# Mutational analysis of a minibinder against a Crocosphaera protein

The target is the FdxN element excision controlling factor protein from Crocosphaera.

Target sequence: MIEFRPTFLTKNGKKEFAVLSYEEFLKIKQLLEYLEDLEDLKEAKEEEKDSPSYSLDEVKKMLNMDKITHYQSLIKKILLEYEKLSSQVTDPDIDETLIFDDLRSQYLWFNIGWKNGERVKAISVYVRIKNDKIWIEEDWTEEGIANELLRGDVPKEDIVLAFYDPETRKHTDFAIA

Starting binder sequence: QTLRERFGEQAPDALRLLRSQGYDVASDPRRAARQFMARITGFSDPEIAAFFRAFREALRRAQ

All structures and binding outcomes are computed predictions, and none has been measured experimentally.

## 1. R6L

R6, in the binder's first helix, only grazes target K60 and L63. Relative to the starting design, R6L is predicted to bind better, and the variant becomes the working design. L6 rests against target L63, probably because a nonpolar side chain suits that leucine better than a charged one. Elsewhere, binder R16, A49 and F52 gain packing against target D66, Y34 and D37, respectively, while binder R53 loses its salt bridge to D37.

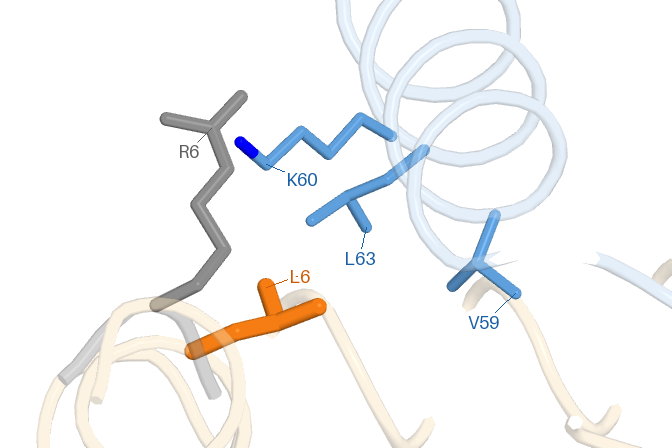
R6L near target V59, K60 and L63, with the old side chain in gray, the new one in orange and target residues in blue. In every panel, a dashed line is a polar contact in that particular model; the discussion ignores those that don't recur across predictions.

## 2. R39I

Binder R39, in helix 2, lies against target E48, S51 and Y54 and hydrogen bonds to Y54 and the P52 backbone. Our model estimates that R39I diminishes binding, so arginine stays. The variant cannot be placed reliably on the target. A short, branched hydrocarbon presumably lacks the reach and polar groups this site needs.

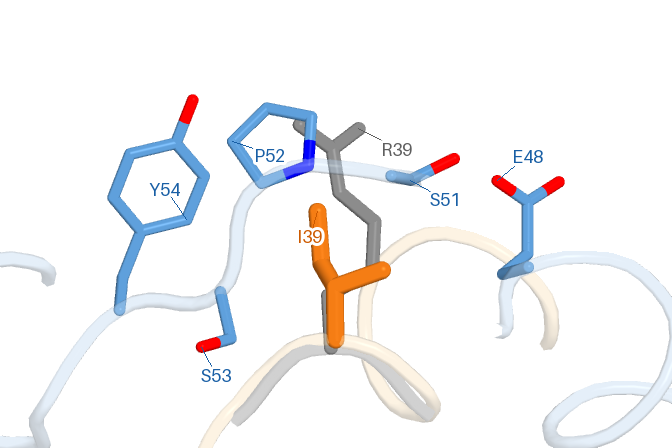
R39I with target E48, S51, P52, S53 and Y54.

## 3. P46E

Binder P46, in helix 3, contacts target Y34. The model suggests that P46E leaves affinity about where it was, and the mutation is not adopted. E46 also meets Y34, so this contact apparently does not require proline. Binder R16 loses its packing against target D66.

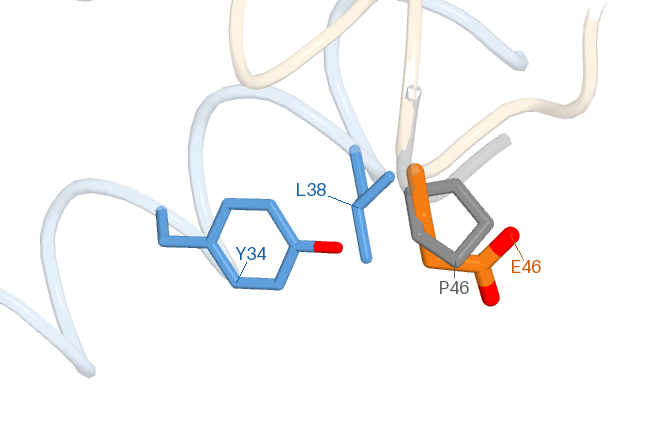
P46E beside target Y34 and L38.

## 4. R39H

Histidine replaces binder R39, which reaches target E48 and the loop from S51 to Y54. Versus the working design, the R39H variant is predicted to be much the weaker binder and is discarded. No dependable bound arrangement emerges. Histidine can form hydrogen bonds, but it is shorter and mostly uncharged, so polarity alone seems insufficient.

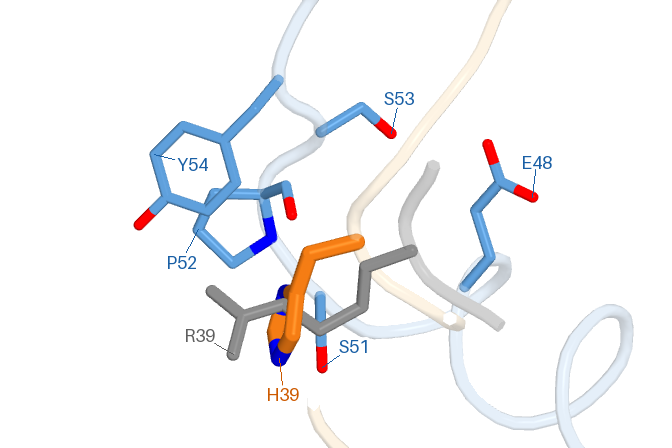
R39H with target E48 and S51 through Y54.

## 5. R16G

Binder R16, in helix 1, forms a salt bridge with target D66 and lies against both D66 and H70. Relative to the working design, R16G is expected to bind about the same, and R16 is retained. G16 scarcely reaches D66, and binder L3, F36 and R39 lose packing against target L56, M62 and Y54, respectively. The contacts do not explain why these losses are tolerated.

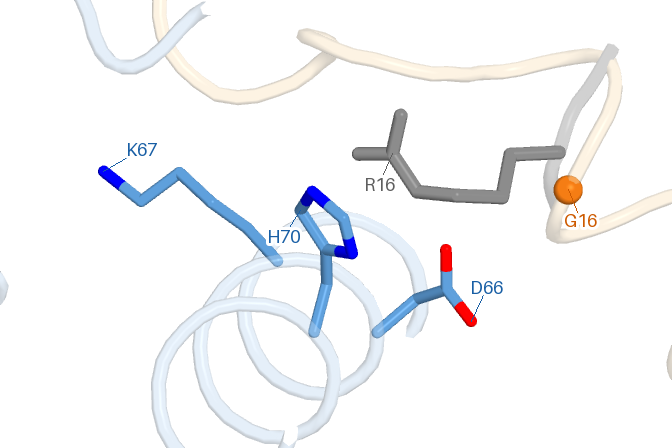
R16G near target D66, K67 and H70.

## 6. A14I+R34L

Binder A14, in helix 1, makes marginal contact with target L63, while binder R34, in helix 2, rests on target D40 and A44. Our model estimates that A14I+R34L boosts binding, and both mutations enter the working design. I14 now presses against target L63, and L34 against target L41. Binder R30 gains salt bridges to target D37 and D40, binder L17 reaches target D66, and binder Q35 loses its hydrogen bond to target E47. Better coverage of the target's leucines is a plausible cause, although neither mutation is tested alone.

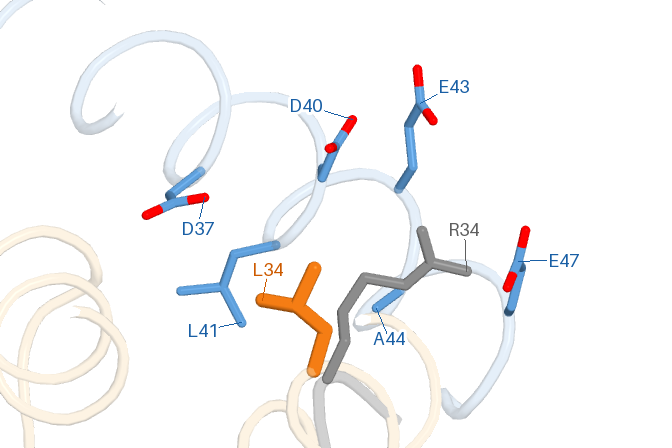
R34L with target D37, D40, L41, E43, A44 and E47.

## 7. R16K

Lysine preserves the positive charge of binder R16, which pairs with target D66 and contacts H70. The model suggests that R16K leaves affinity lower than before, so it is dropped. K16 hydrogen bonds to H70 but forms no salt bridge, and binder L17 also loses contact with D66. Charge alone seems not to reproduce arginine's geometry, although the earlier tolerance of glycine makes the missing bridge an incomplete explanation.

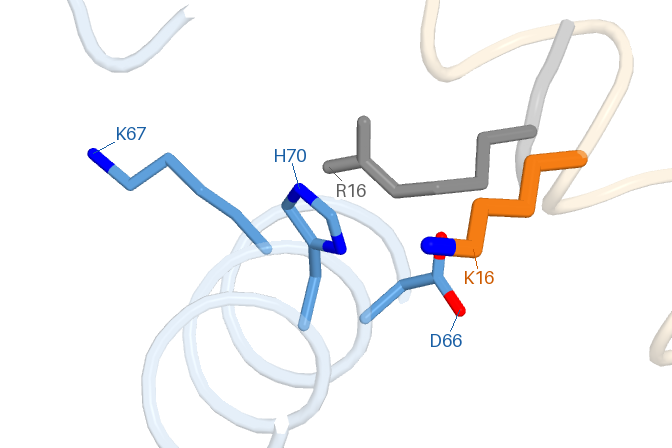
R16K beside target D66, K67 and H70.

## 8. F52L

Binder F52, in helix 3, sits against target D37. Versus the working design, the F52L variant is predicted to be the stronger binder and is carried forward. L52 keeps the D37 contact, while binder R16 loses packing against target D66 but retains the salt bridge. Leucine may fit more easily than a bulky ring beside the aspartate, but the contacts offer no clear reason.

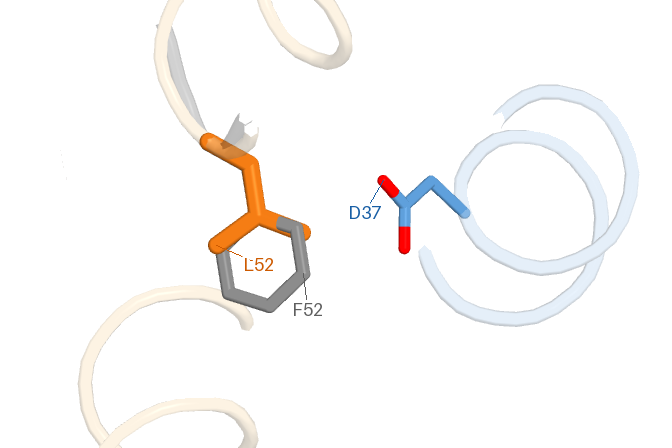
F52L next to target D37.

## 9. R16N+R56S

Binder R16 engages target D66 and H70, and binder R56, in helix 3, forms salt bridges with target E33 and D37. Relative to the working design, R16N+R56S is predicted to bind far worse, and neither mutation is kept. N16 only brushes D66, S56 has no consistent partner, and binder L17 loses its D66 contact. Removing positive charge opposite two acidic patches may be responsible, but the individual effects cannot be separated.

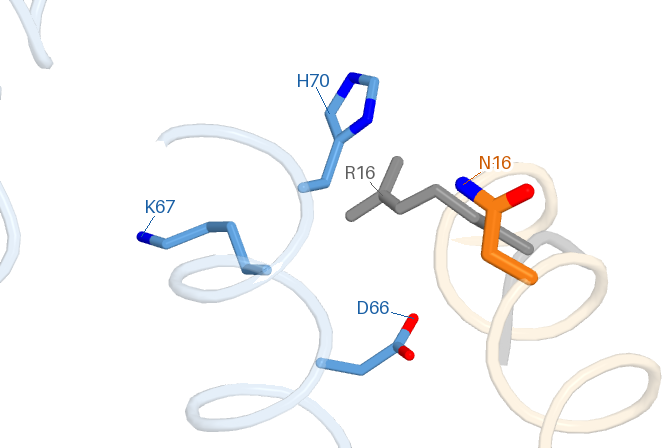
R16N with target D66, K67 and H70.

## 10. R16S+L52K

This trial shortens binder R16, the partner of target D66 and H70, and puts a charge in place of binder L52, which touches target D37. Our model estimates that R16S+L52K greatly diminishes binding, so the working design stands. The variant has no reliable placement from which to read contacts. Lysine could in principle pair with D37, but any such benefit is evidently insufficient, and either mutation could account for the decline.

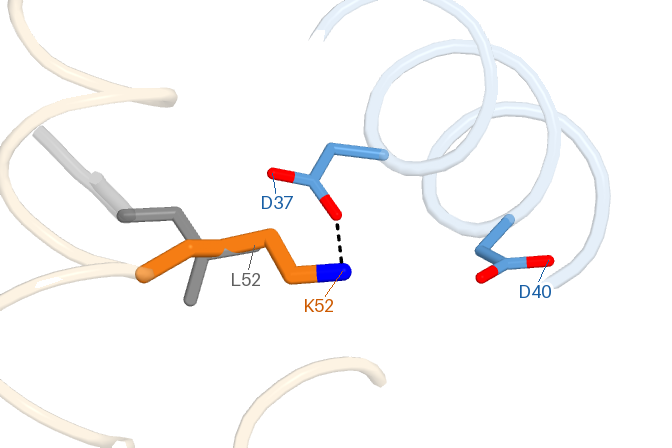
L52K near target D37 and D40.

## 11. D13Y+I48W

Binder D13, in helix 1, skims target L63 and D66, while binder I48, in helix 3, lies against target L41. The model suggests that D13Y+I48W leaves affinity far lower than before, and the pair is rejected. Y13 makes only a glancing contact with L63, and W48 remains on L41. Binder A38 gains contact with target E48, while binder D45 loses its contact with L41. Tryptophan may crowd the site around L41, although tyrosine could also contribute.

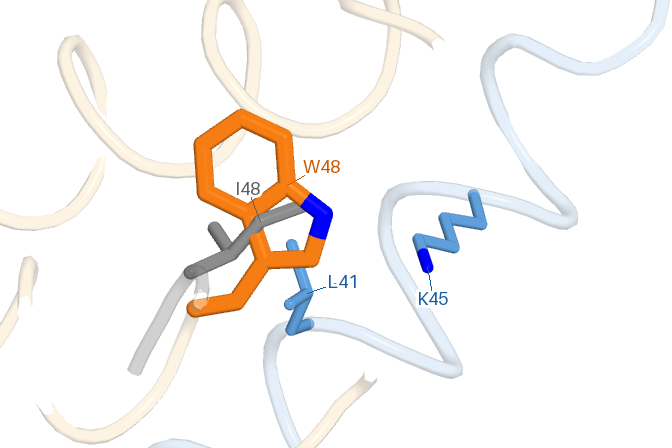
I48W with target L41 and K45.

## 12. F43W

F43, in the loop between binder helices 2 and 3, rests on target L56. Versus the working design, the F43W variant is modelled as the weaker binder and is set aside. W43 still meets L56, and binder F7, R16 and M37 gain packing against target L63, D66 and L41, respectively. However, binder L6 loses target L63, and binder D45 loses both target L41 and its salt bridge to K45. The larger ring appears to shift how the binder sits.

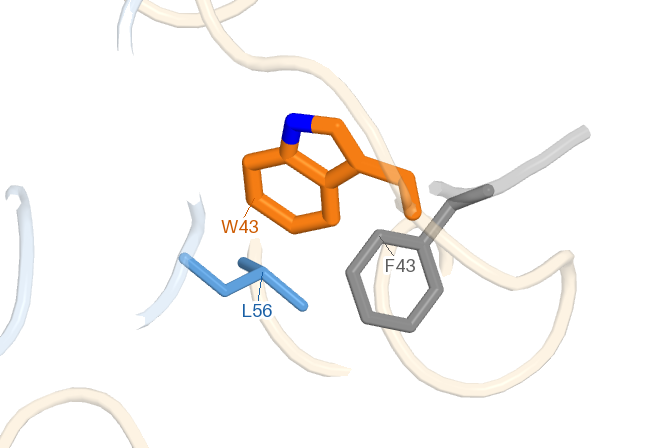
F43W beside target L56.

## 13. I14L

Binder I14, which contacts target L63, is exchanged for its isomer. Relative to the working design, I14L is expected to bind worse, so isoleucine remains. L14 hardly reaches L63, although binder T2 and R16 gain packing against target K60 and D66, respectively. Since alanine also makes little contact here, the site probably depends on shape as well as hydrophobicity.

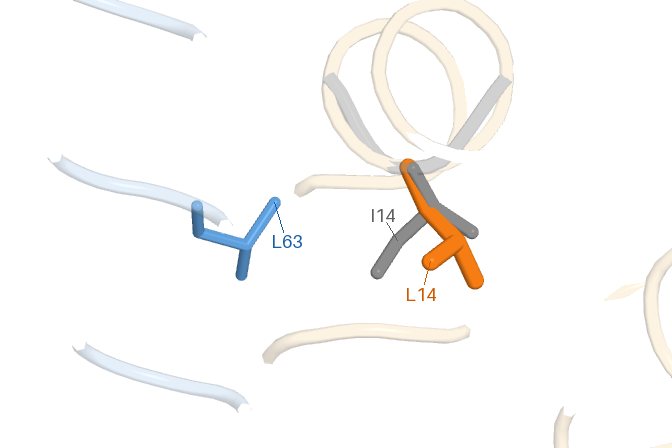
I14L next to target L63.

## 14. F51A

Binder F51, in helix 3, has no persistent contact with the target. Our model estimates that F51A boosts binding, and it joins the working design. A51 likewise has no regular partner, but binder Q35 regains its hydrogen bond to target E47 and binder L3 loses contact with target L56. The effect is presumably indirect, perhaps through the way the binder's helices settle together.

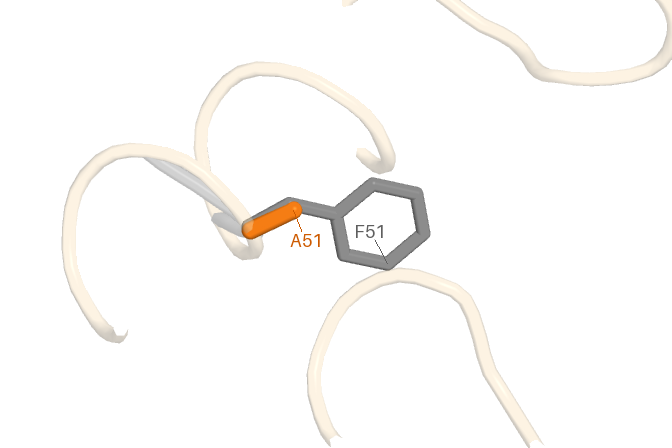
F51A, with no target residue close enough to be drawn.

## 15. F36E

Binder F36, in helix 2, nestles against target Y54, V59 and M62. The model suggests that F36E leaves affinity far lower than before, and phenylalanine is retained. The variant's position on the target is uncertain. Glutamate would put a carboxylate into a largely nonpolar patch, probably sacrificing aromatic packing while paying to shed its surrounding water.

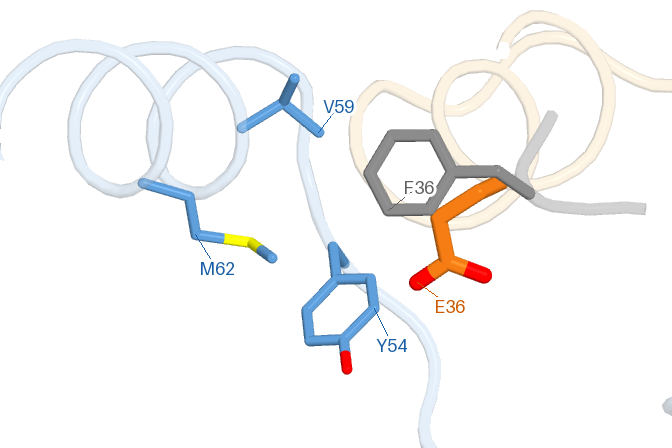
F36E laid onto the earlier design's pose, with target Y54, V59 and M62.

## 16. R39E

This mutation reverses the charge of binder R39, which contacts target E48 and the neighbouring loop. Versus the working design, the R39E variant is predicted to be by far the weaker binder and is not kept. It yields no trustworthy complex. Repulsion from E48 may contribute, but the isoleucine and histidine results suggest that losing arginine's reach and hydrogen bonding is already costly.

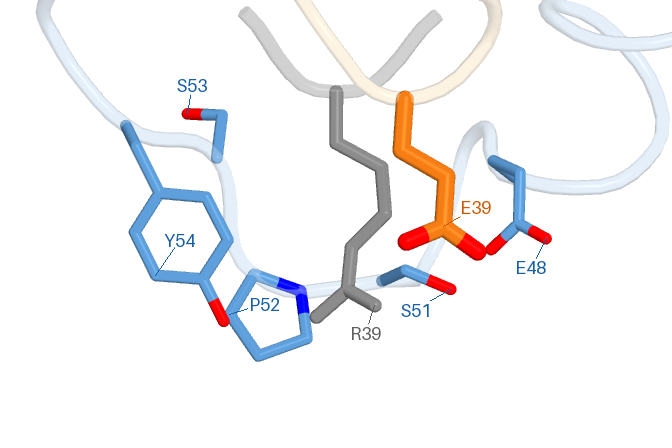
R39E laid onto the earlier design's pose, with target E48 and S51 through Y54.

## 17. R30N

Binder R30, in helix 2, forms salt bridges with target D37 and D40. Relative to the working design, R30N is predicted to bind about the same and is not adopted. N30 makes no lasting target contact. The bridges may contribute little, as is common when water competes for charged groups.

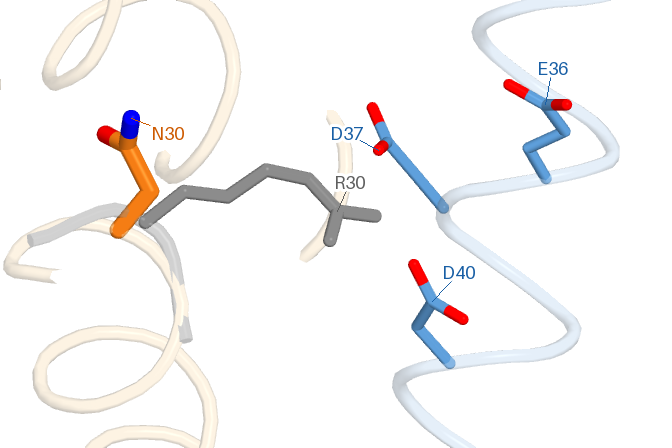
R30N near target E36, D37 and D40.

## 18. R30N+R56N

Binder R30 pairs with target D37 and D40, and binder R56 also pairs with D37. Our model estimates that R30N+R56N leaves binding essentially unchanged, and the working design keeps both arginines. Neither asparagine engages the target consistently, and binder L52 loses its D37 contact. These bridges therefore appear dispensable. This hints that R16N matters more in trial 9, although the substitution at binder position 56 and the background both differ.

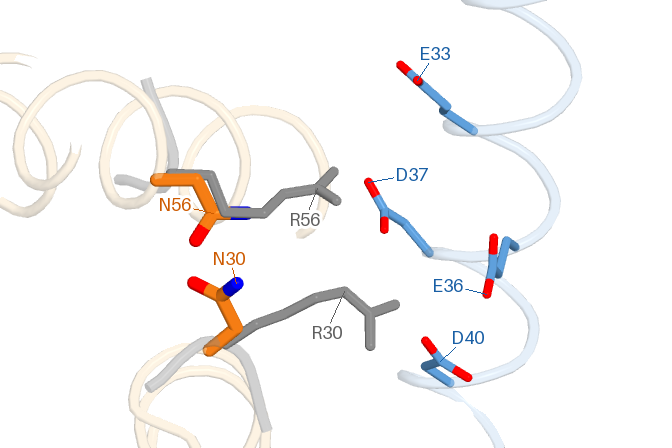
R30N+R56N with target E33, E36, D37 and D40.

## 19. R16E

Glutamate replaces binder R16, which bridges to target D66 and lies against H70. The model suggests that R16E leaves affinity far lower than before, so it is discarded. E16 makes only faint contact with D66, and binder L17 loses its packing there. Repulsion between like charges could explain why glutamate is costly where glycine, in an earlier background, is tolerated.

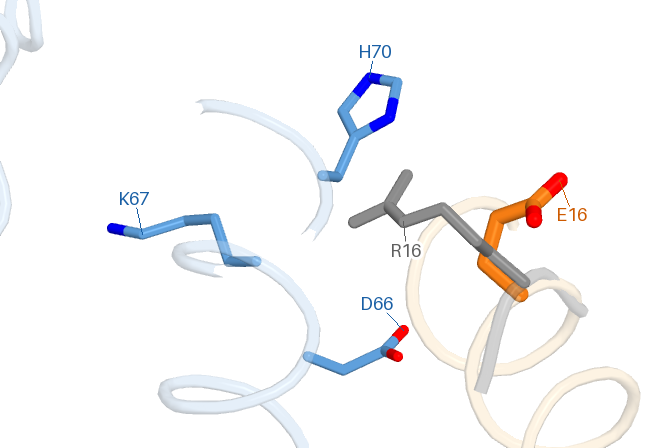
R16E beside target D66, K67 and H70.

## Final design and target preferences

The best design carries R6L+A14I+R34L+F51A+F52L. It is predicted to bind far better than the starting design, and its interface is modelled with confidence.

Final binder sequence: QTLRELFGEQAPDILRLLRSQGYDVASDPRRAALQFMARITGFSDPEIAAALRAFREALRRAQ

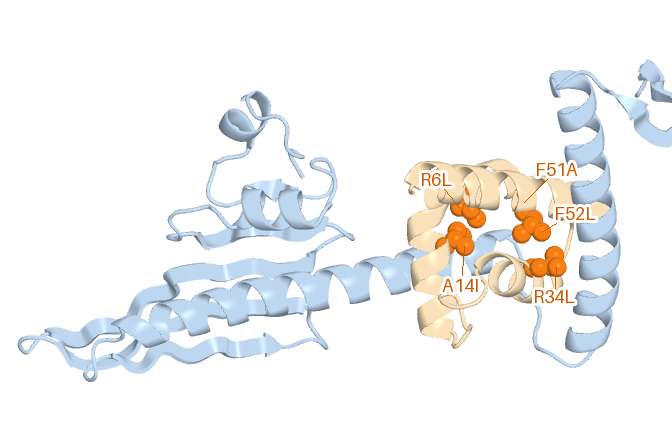
The final complex, with the target in pale blue, the binder in pale orange and side chains that differ from the start as orange spheres.

The predictions favor an interface built around binder F36, an aromatic ring against target Y54, V59 and M62, and binder R39, a long, positive hydrogen-bond donor reaching target E48 and the adjacent loop. Around these, they favor well-fitted nonpolar side chains: binder L6 and I14 on target L63, binder F43 on target L56, and binder L34 and I48 on target L41, the last two supported only by paired mutations. In binder helix 3, A51 and L52 are preferred to phenylalanines.

Charged contacts matter unevenly. Arginine is the safest choice at binder position 16, opposite target D66 and H70, despite the neutral glycine result, whereas binder R30 and R56 can give up their salt bridges at little predicted cost. The predictions argue against replacing binder R39, placing acidic residues at binder positions 16 or 36, and introducing tryptophan at 43 or possibly 48. Even the conservative exchanges I14L and R16K are disfavored, suggesting that this target needs a match in side-chain shape as well as chemistry.